User: The target is BrnT family toxin, from Bacteria candidate phyla, possibly just one domain of it: MRLDPPLVWEQQIMGKLLQKHKVTPEEVEEVFFDDWPHFKKHEEVYHAYGQTLPGRYLFVVFLSLDGGKAKPITAYEMTRKQRNYYQRVKGGN

The starting minibinder is: SLRRLAEKLMATKKDNPEFVEAVKKTLAMVEKELSKPKPDVPFVKYMEAFNEIMKLAGDSKEAREALRDFALEAFRELGEAAEAAQ

Here is the predicted structure of the unmutated complex.
């Protein structure tokens, strides 16, 4: 039996990610559950920094929900500044 | 079962007591929440607990894969319990 990841996808958001950023739901799942991202709280949302299995650097904005669910809001390839930040926190320096 | 997946995860680094203890602590956290009439712990709190285990797993592919299985099963059970409480 296949386990569904605890991500809640709104249709409009999935369409935007694919059209505008060329990011699939599967790539976001890889960041969360295969790579194990760095999290940062920003106001009412969270940021996740991580990589897909092939190594694509993604920045994800999501809502942390009760009941162990998360709702992605947007996702895109990290800017250079974001990648520098991520490398620093992942490397421990 | 969740306990079996936790045992499998602990076995990947059984000589590292910090790793084993982190898994046991996280399992206890999930089981305590599952015993409540209405589970309501946020996703990020669980992910932060799993991330602590991941940090102790390091570059071990076996431990990371076992962690994925454990975490997804935990979220599945928590989601079912939250649904049942509605």
């Amino acid at each position: 039996m296949r386990l569904d990841p605890p991500l809640v996808w709104e249709q409009q958001i999935m369409g935007k990610l694919l059209q505008k950023h060329k990011v699939t739901p599967e790539e976001v799942e890889e960041v969360f559950f295969d790579d194990w991202p760095h999290f940062k709280k920003h106001e009412e949302v969270y940021h996740a920094y991580g990589q897909t299995l092939p190594g694509r650097y993604l920045f994800v904005v999501f809502l942390s929900l009760d009941g162990g669910k998360a709702k992605p809001i947007t996702a895109y390839e990290m800017t250079r500044k974001q990648r520098n930040y991520y490398q620093r926190v992942k490397g421990g320096n | 079962s969740l306990r079996r997946l936790a045992e499998k995860l602990m076995a990947t680094k059984k000589d590292n007591p910090e790793f084993v203890e982190a898994v046991k602590k996280t399992l206890a956290m999930v089981e305590k929440e599952l015993s409540k009439p209405k589970p309501d712990v946020p996703f990020v709190k669980y992910m932060e607990a799993f991330n602590e285990i991941m940090k102790l797993a390091g570059d071990s592919k076996e431990a990371r894969e076992a962690l994925r299985d454990f975490a997804l099963e935990a979220f599945r059970e928590l989601g079912e319990a939250a649904e049942a409480a509605q």

How does it sit?

Reply: All structures and outcomes here are predictions, with no binding measurements behind them. The binder docks mainly through its third and fourth helices. Its Phe43 nestles among the target's Pro6, Phe33, Phe62 and residues 68 to 70. Binder Met47, Leu72 and Phe75 also meet the target's Phe33, while Asn51, Met54 and Leu67 are among those around the target's Trp36. Binder Arg68 forms a salt bridge with target Asp34.

User: The first trial is V41I, in a binder loop. What happens?

Reply: It scores about level with the start, which remains the baseline. Valine only grazes the target's residues 65 to 68. With isoleucine, the backbone hydrogen-bonds to target Gly67 and Gly68, but brings no clear gain.

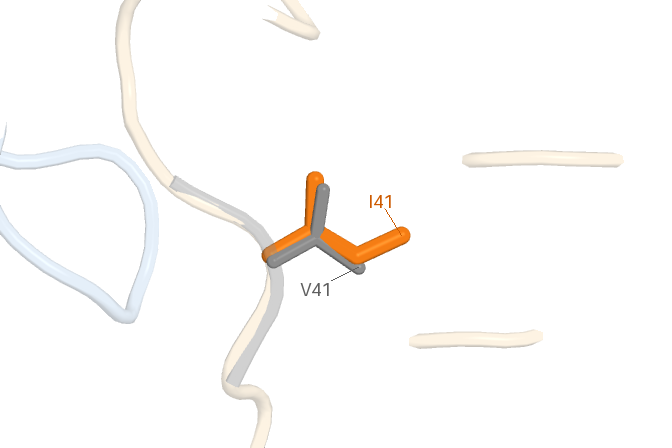
V41I, with the old side chain gray and the new one orange; target residues, blue in these close-ups, are too distant to appear here. Each close-up shows one of several predicted models, with close polar atoms joined by dashes; the text counts only contacts that most of the models share.

User: What about K61L, in the fourth helix?

Reply: The result is essentially a tie, so lysine stays. Neither side chain holds a steady contact with the target.

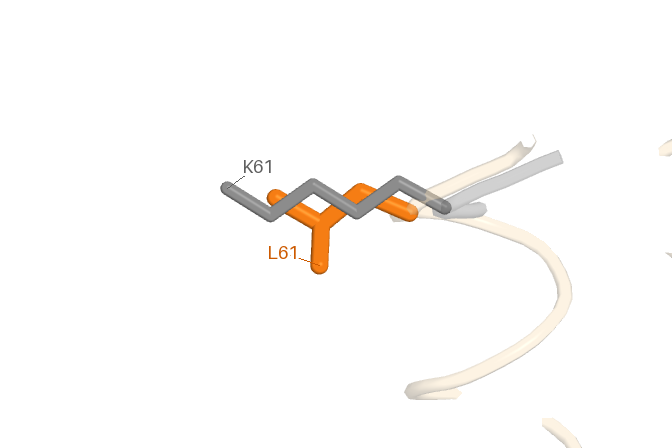
K61L, with no target residue near enough to draw.

User: And reversing a loop charge with D40K?

Reply: It scores much the same and is not kept. Aspartate rests against the target's Asp66, whereas lysine hardly reaches it, so the opposite charges yield no salt bridge.

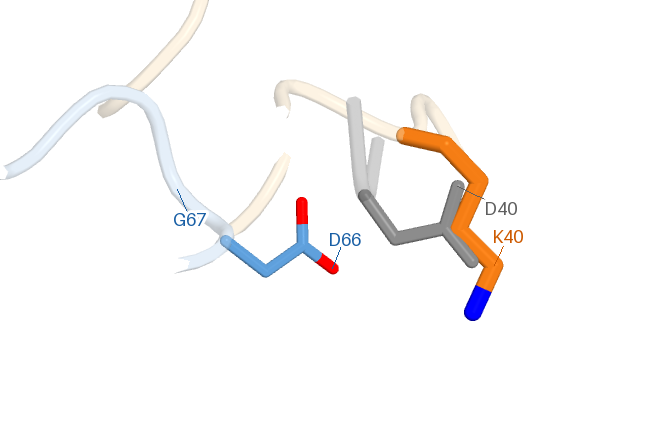
D40K beside target Asp66 and Gly67.

User: How does F43Q fare, in the third helix?

Reply: Far below the baseline. Phenylalanine fills a largely nonpolar pocket, and with glutamine the binder has no reliable predicted placement. A flexible, polar side chain probably cannot replace the ring's packing.

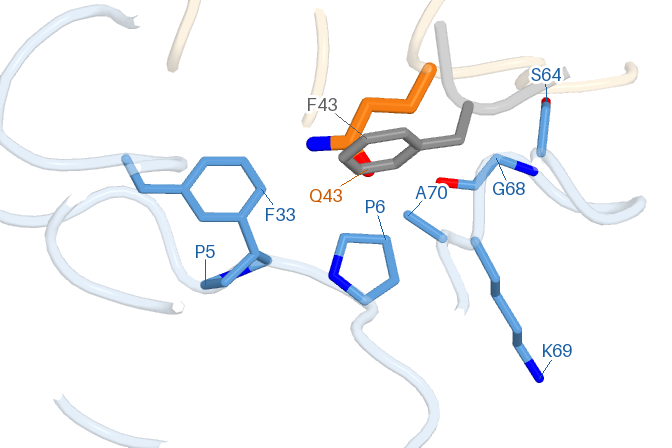
F43Q with target residues including Pro6, Phe33 and Ala70.

User: What does P42L do in the loop?

Reply: It comes out about even, and proline stays. Both residues only brush the target's residues 64 to 66. The binder gains a backbone hydrogen bond to target Gly67 and loses one to Ser64.

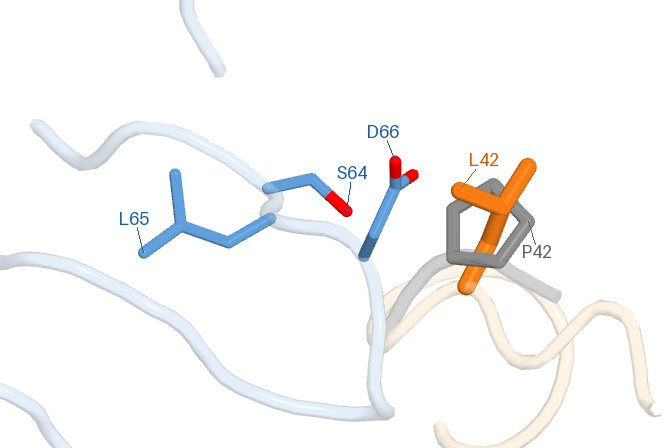
P42L near target Ser64, Leu65 and Asp66.

User: And L67I, in the fourth helix?

Reply: That scores above the baseline and is carried forward. Leucine and isoleucine both lie against the target's Trp36, and binder Val41 gains a backbone hydrogen bond to target Gly67. That bond also appeared in trials that tied, so the contacts leave the gain unexplained.

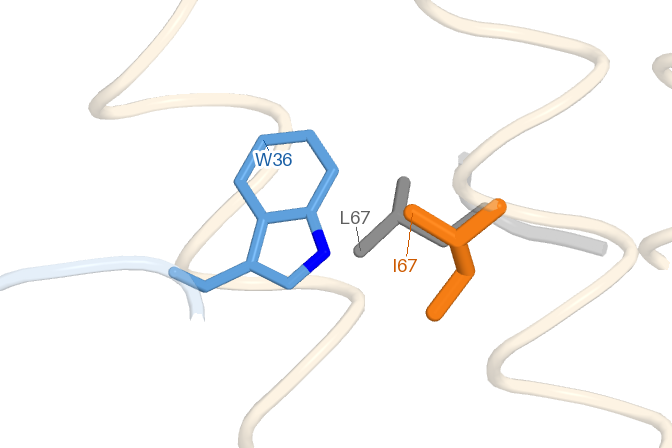
L67I next to target Trp36.

User: What comes of M54R, in the third helix?

Reply: It scores above the L67I design, and the baseline now holds both changes. Methionine simply leans on the target's Trp36. Arginine keeps that contact, adds Phe33, and hydrogen-bonds to the target backbone at Phe32, Phe33 and Asp35. Those residues lie around the end of a helix, where free carbonyls likely suit arginine's hydrogen-bond donors. Elsewhere, binder Val41 settles against target Gly67 and Gly68, while backbone bonds to target Ser64, Leu65 and Gly67 disappear.

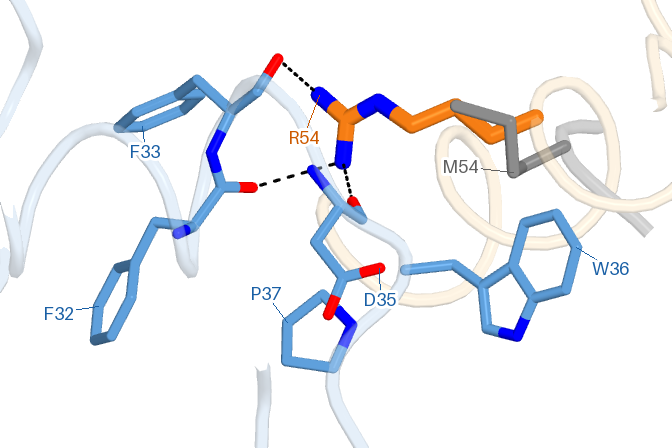
M54R with target Phe32, Phe33, Asp35, Trp36 and Pro37.

User: How about G79R, farther along the fourth helix?

Reply: It scores below the baseline, so glycine stays. Glycine scarcely meets the target's Gly67, while arginine presses against its Lys69. Bringing positive charges together may be the cost.

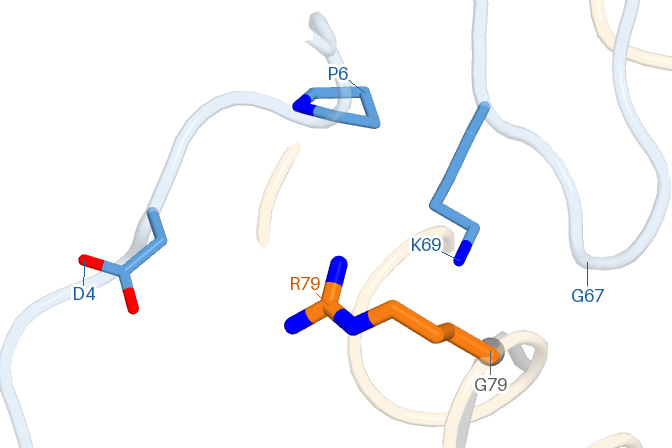
G79R near target Asp4, Pro6, Gly67 and Lys69.

User: What if F43Y adds a hydroxyl to the ring?

Reply: The design falls far below the baseline. Tyrosine touches the same target residues as phenylalanine, now including Phe32, and binder Asp40 moves near the like-charged target Asp66. The pocket contacts alone don't explain the drop, but the hydroxyl may be crowded or buried without a partner.

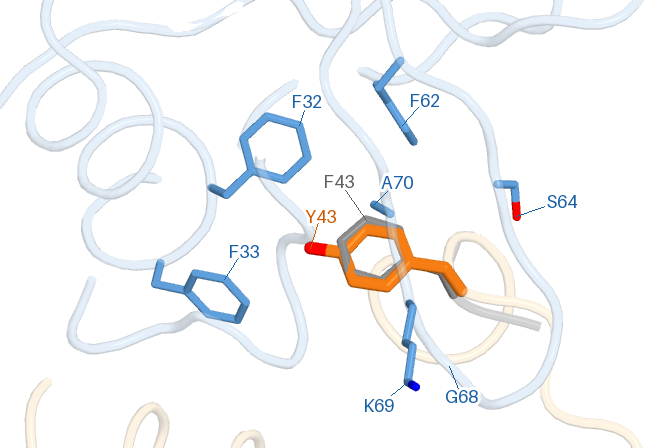
F43Y among target residues including Phe32, Phe33 and Phe62.

User: And V41W, back in the loop?

Reply: This scores below the baseline. Valine now fits against the target's Gly67 and Gly68, with a backbone hydrogen bond to the latter. Tryptophan loses the bond and only skims both. Since isoleucine was tolerated earlier, the spot seems to suit a compact, branched side chain.

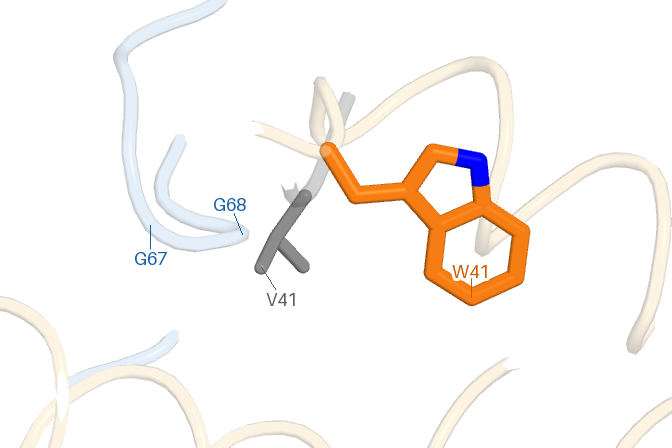
V41W beside target Gly67 and Gly68.

User: Where does F75W, in the fourth helix, land?

Reply: Far below the baseline. Phenylalanine contacts the target's Pro6, Phe33 and Gly68. Tryptophan loses Phe33, and so do binder Phe43 and Leu72, suggesting that the larger ring pries the hydrophobic cluster apart.

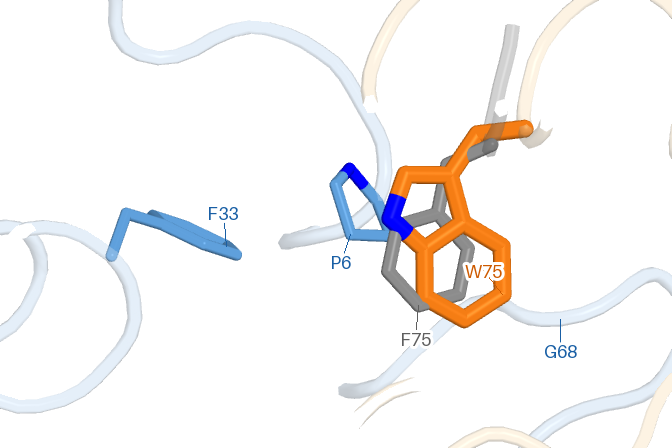
F75W with target Pro6, Phe33 and Gly68.

User: What about its neighbor, with R76K?

Reply: The two score about alike, and arginine stays. The positive charge is preserved, and neither residue steadily engages the target.

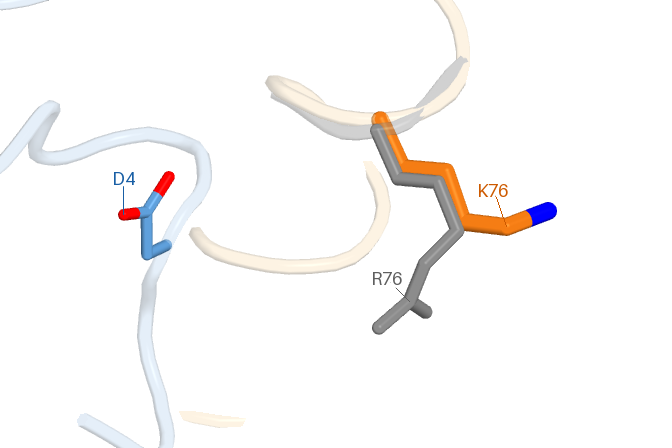
R76K near target Asp4.

User: How does R54Q compare?

Reply: It scores far below the baseline. Glutamine still touches the target's Trp36 but loses arginine's backbone hydrogen bonds and its contact with Phe33. Binder Asn51 also lets go of target Trp36 and Pro37. The shorter side chain apparently cannot secure this region.

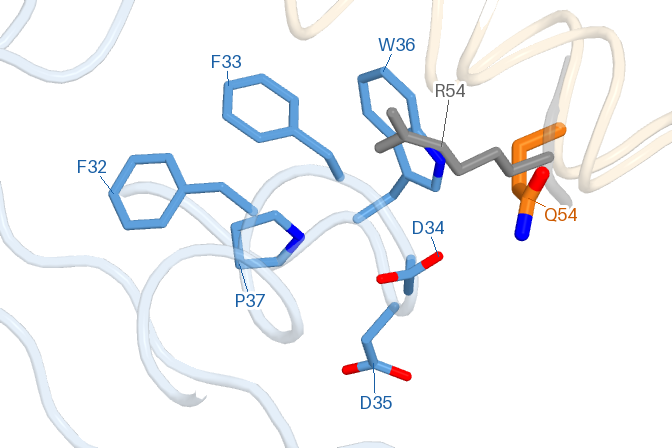
R54Q alongside target residues 32 to 37.

User: And removing a side chain with F43G?

Reply: That ends up far below the baseline. Backbone hydrogen bonds to target Ser64 and Leu65 return, but the ring's packing is gone, and binder Val41 loses its hold on target Gly67 and Gly68. Together with glutamine and tyrosine, this suggests the pocket needs filling with something nonpolar and closely fitted.

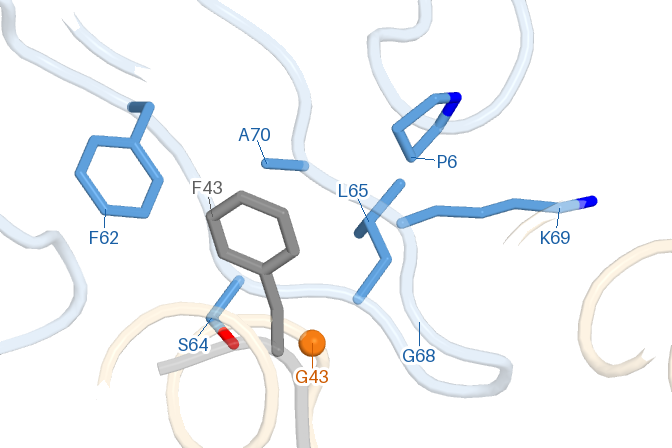
F43G with target residues including Phe62, Ser64 and Leu65.

User: What does R64Q do in the fourth helix?

Reply: It scores below the baseline. Arginine only grazes the target's Asp34, and glutamine makes no lasting contact. Losing a positive charge near that aspartate may matter, though binder Val41 also stops packing against target Gly67 and Gly68, so the cause is uncertain.

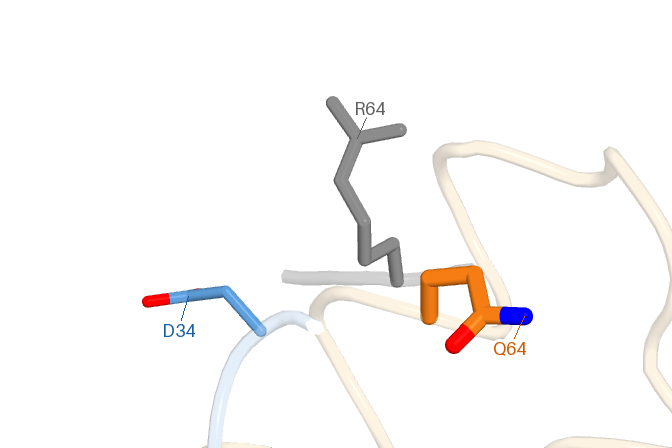
R64Q near target Asp34.

User: And the charge reversal R54E?

Reply: The design scores below the baseline, and arginine stays. Glutamate keeps only the contact with target Trp36 and cannot donate hydrogen bonds to backbone carbonyls. Charge alone is an unlikely explanation, since neutral glutamine fares worse still. Methionine, glutamine and glutamate all lack arginine's bonds to the target backbone.

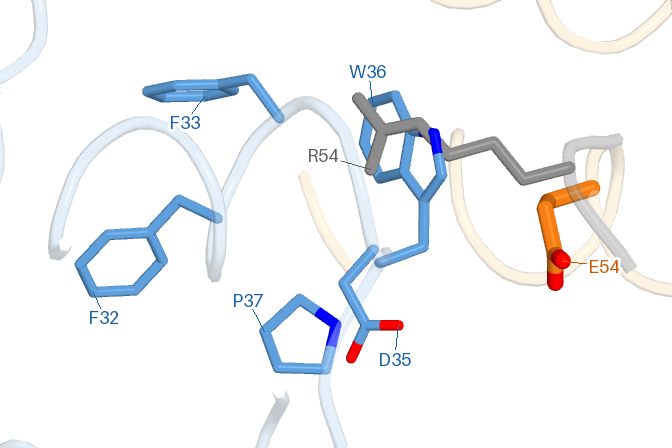
R54E with target Phe32, Phe33, Asp35, Trp36 and Pro37.

User: Which design is best overall?

Reply: The one carrying L67I and M54R, which scores far above the start and has a confidently predicted interface: SLRRLAEKLMATKKDNPEFVEAVKKTLAMVEKELSKPKPDVPFVKYMEAFNEIRKLAGDSKEAREAIRDFALEAFRELGEAAEAAQ

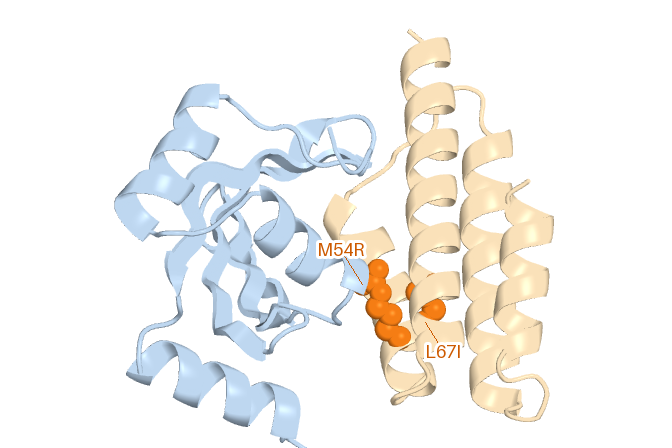
The final complex, with the target pale blue, the binder pale orange and the changed side chains as orange spheres.

User: So what does this target want from a binder?

Reply: The predictions favor a close-fitting hydrophobic cluster around the target's Phe33, with phenylalanine at binder positions 43 and 75, supported by Met47 and Leu72. Beside it, they favor arginine at 54, bonding to the target backbone and lying against Trp36. Binder Val44, Asn51 and Arg68 add packing, a hydrogen bond and a salt bridge respectively, though none is tested by a change.

Around the edges, the predictions prefer a compact residue at binder position 41, isoleucine over leucine at 67, and arginine over glutamine at 64. Positions 40, 42, 61 and 76 tolerate the changes tried. They argue against polar groups or an empty space at 43, tryptophan at 41 or 75, shorter polar side chains at 54, and arginine at 79, next to the target's Lys69.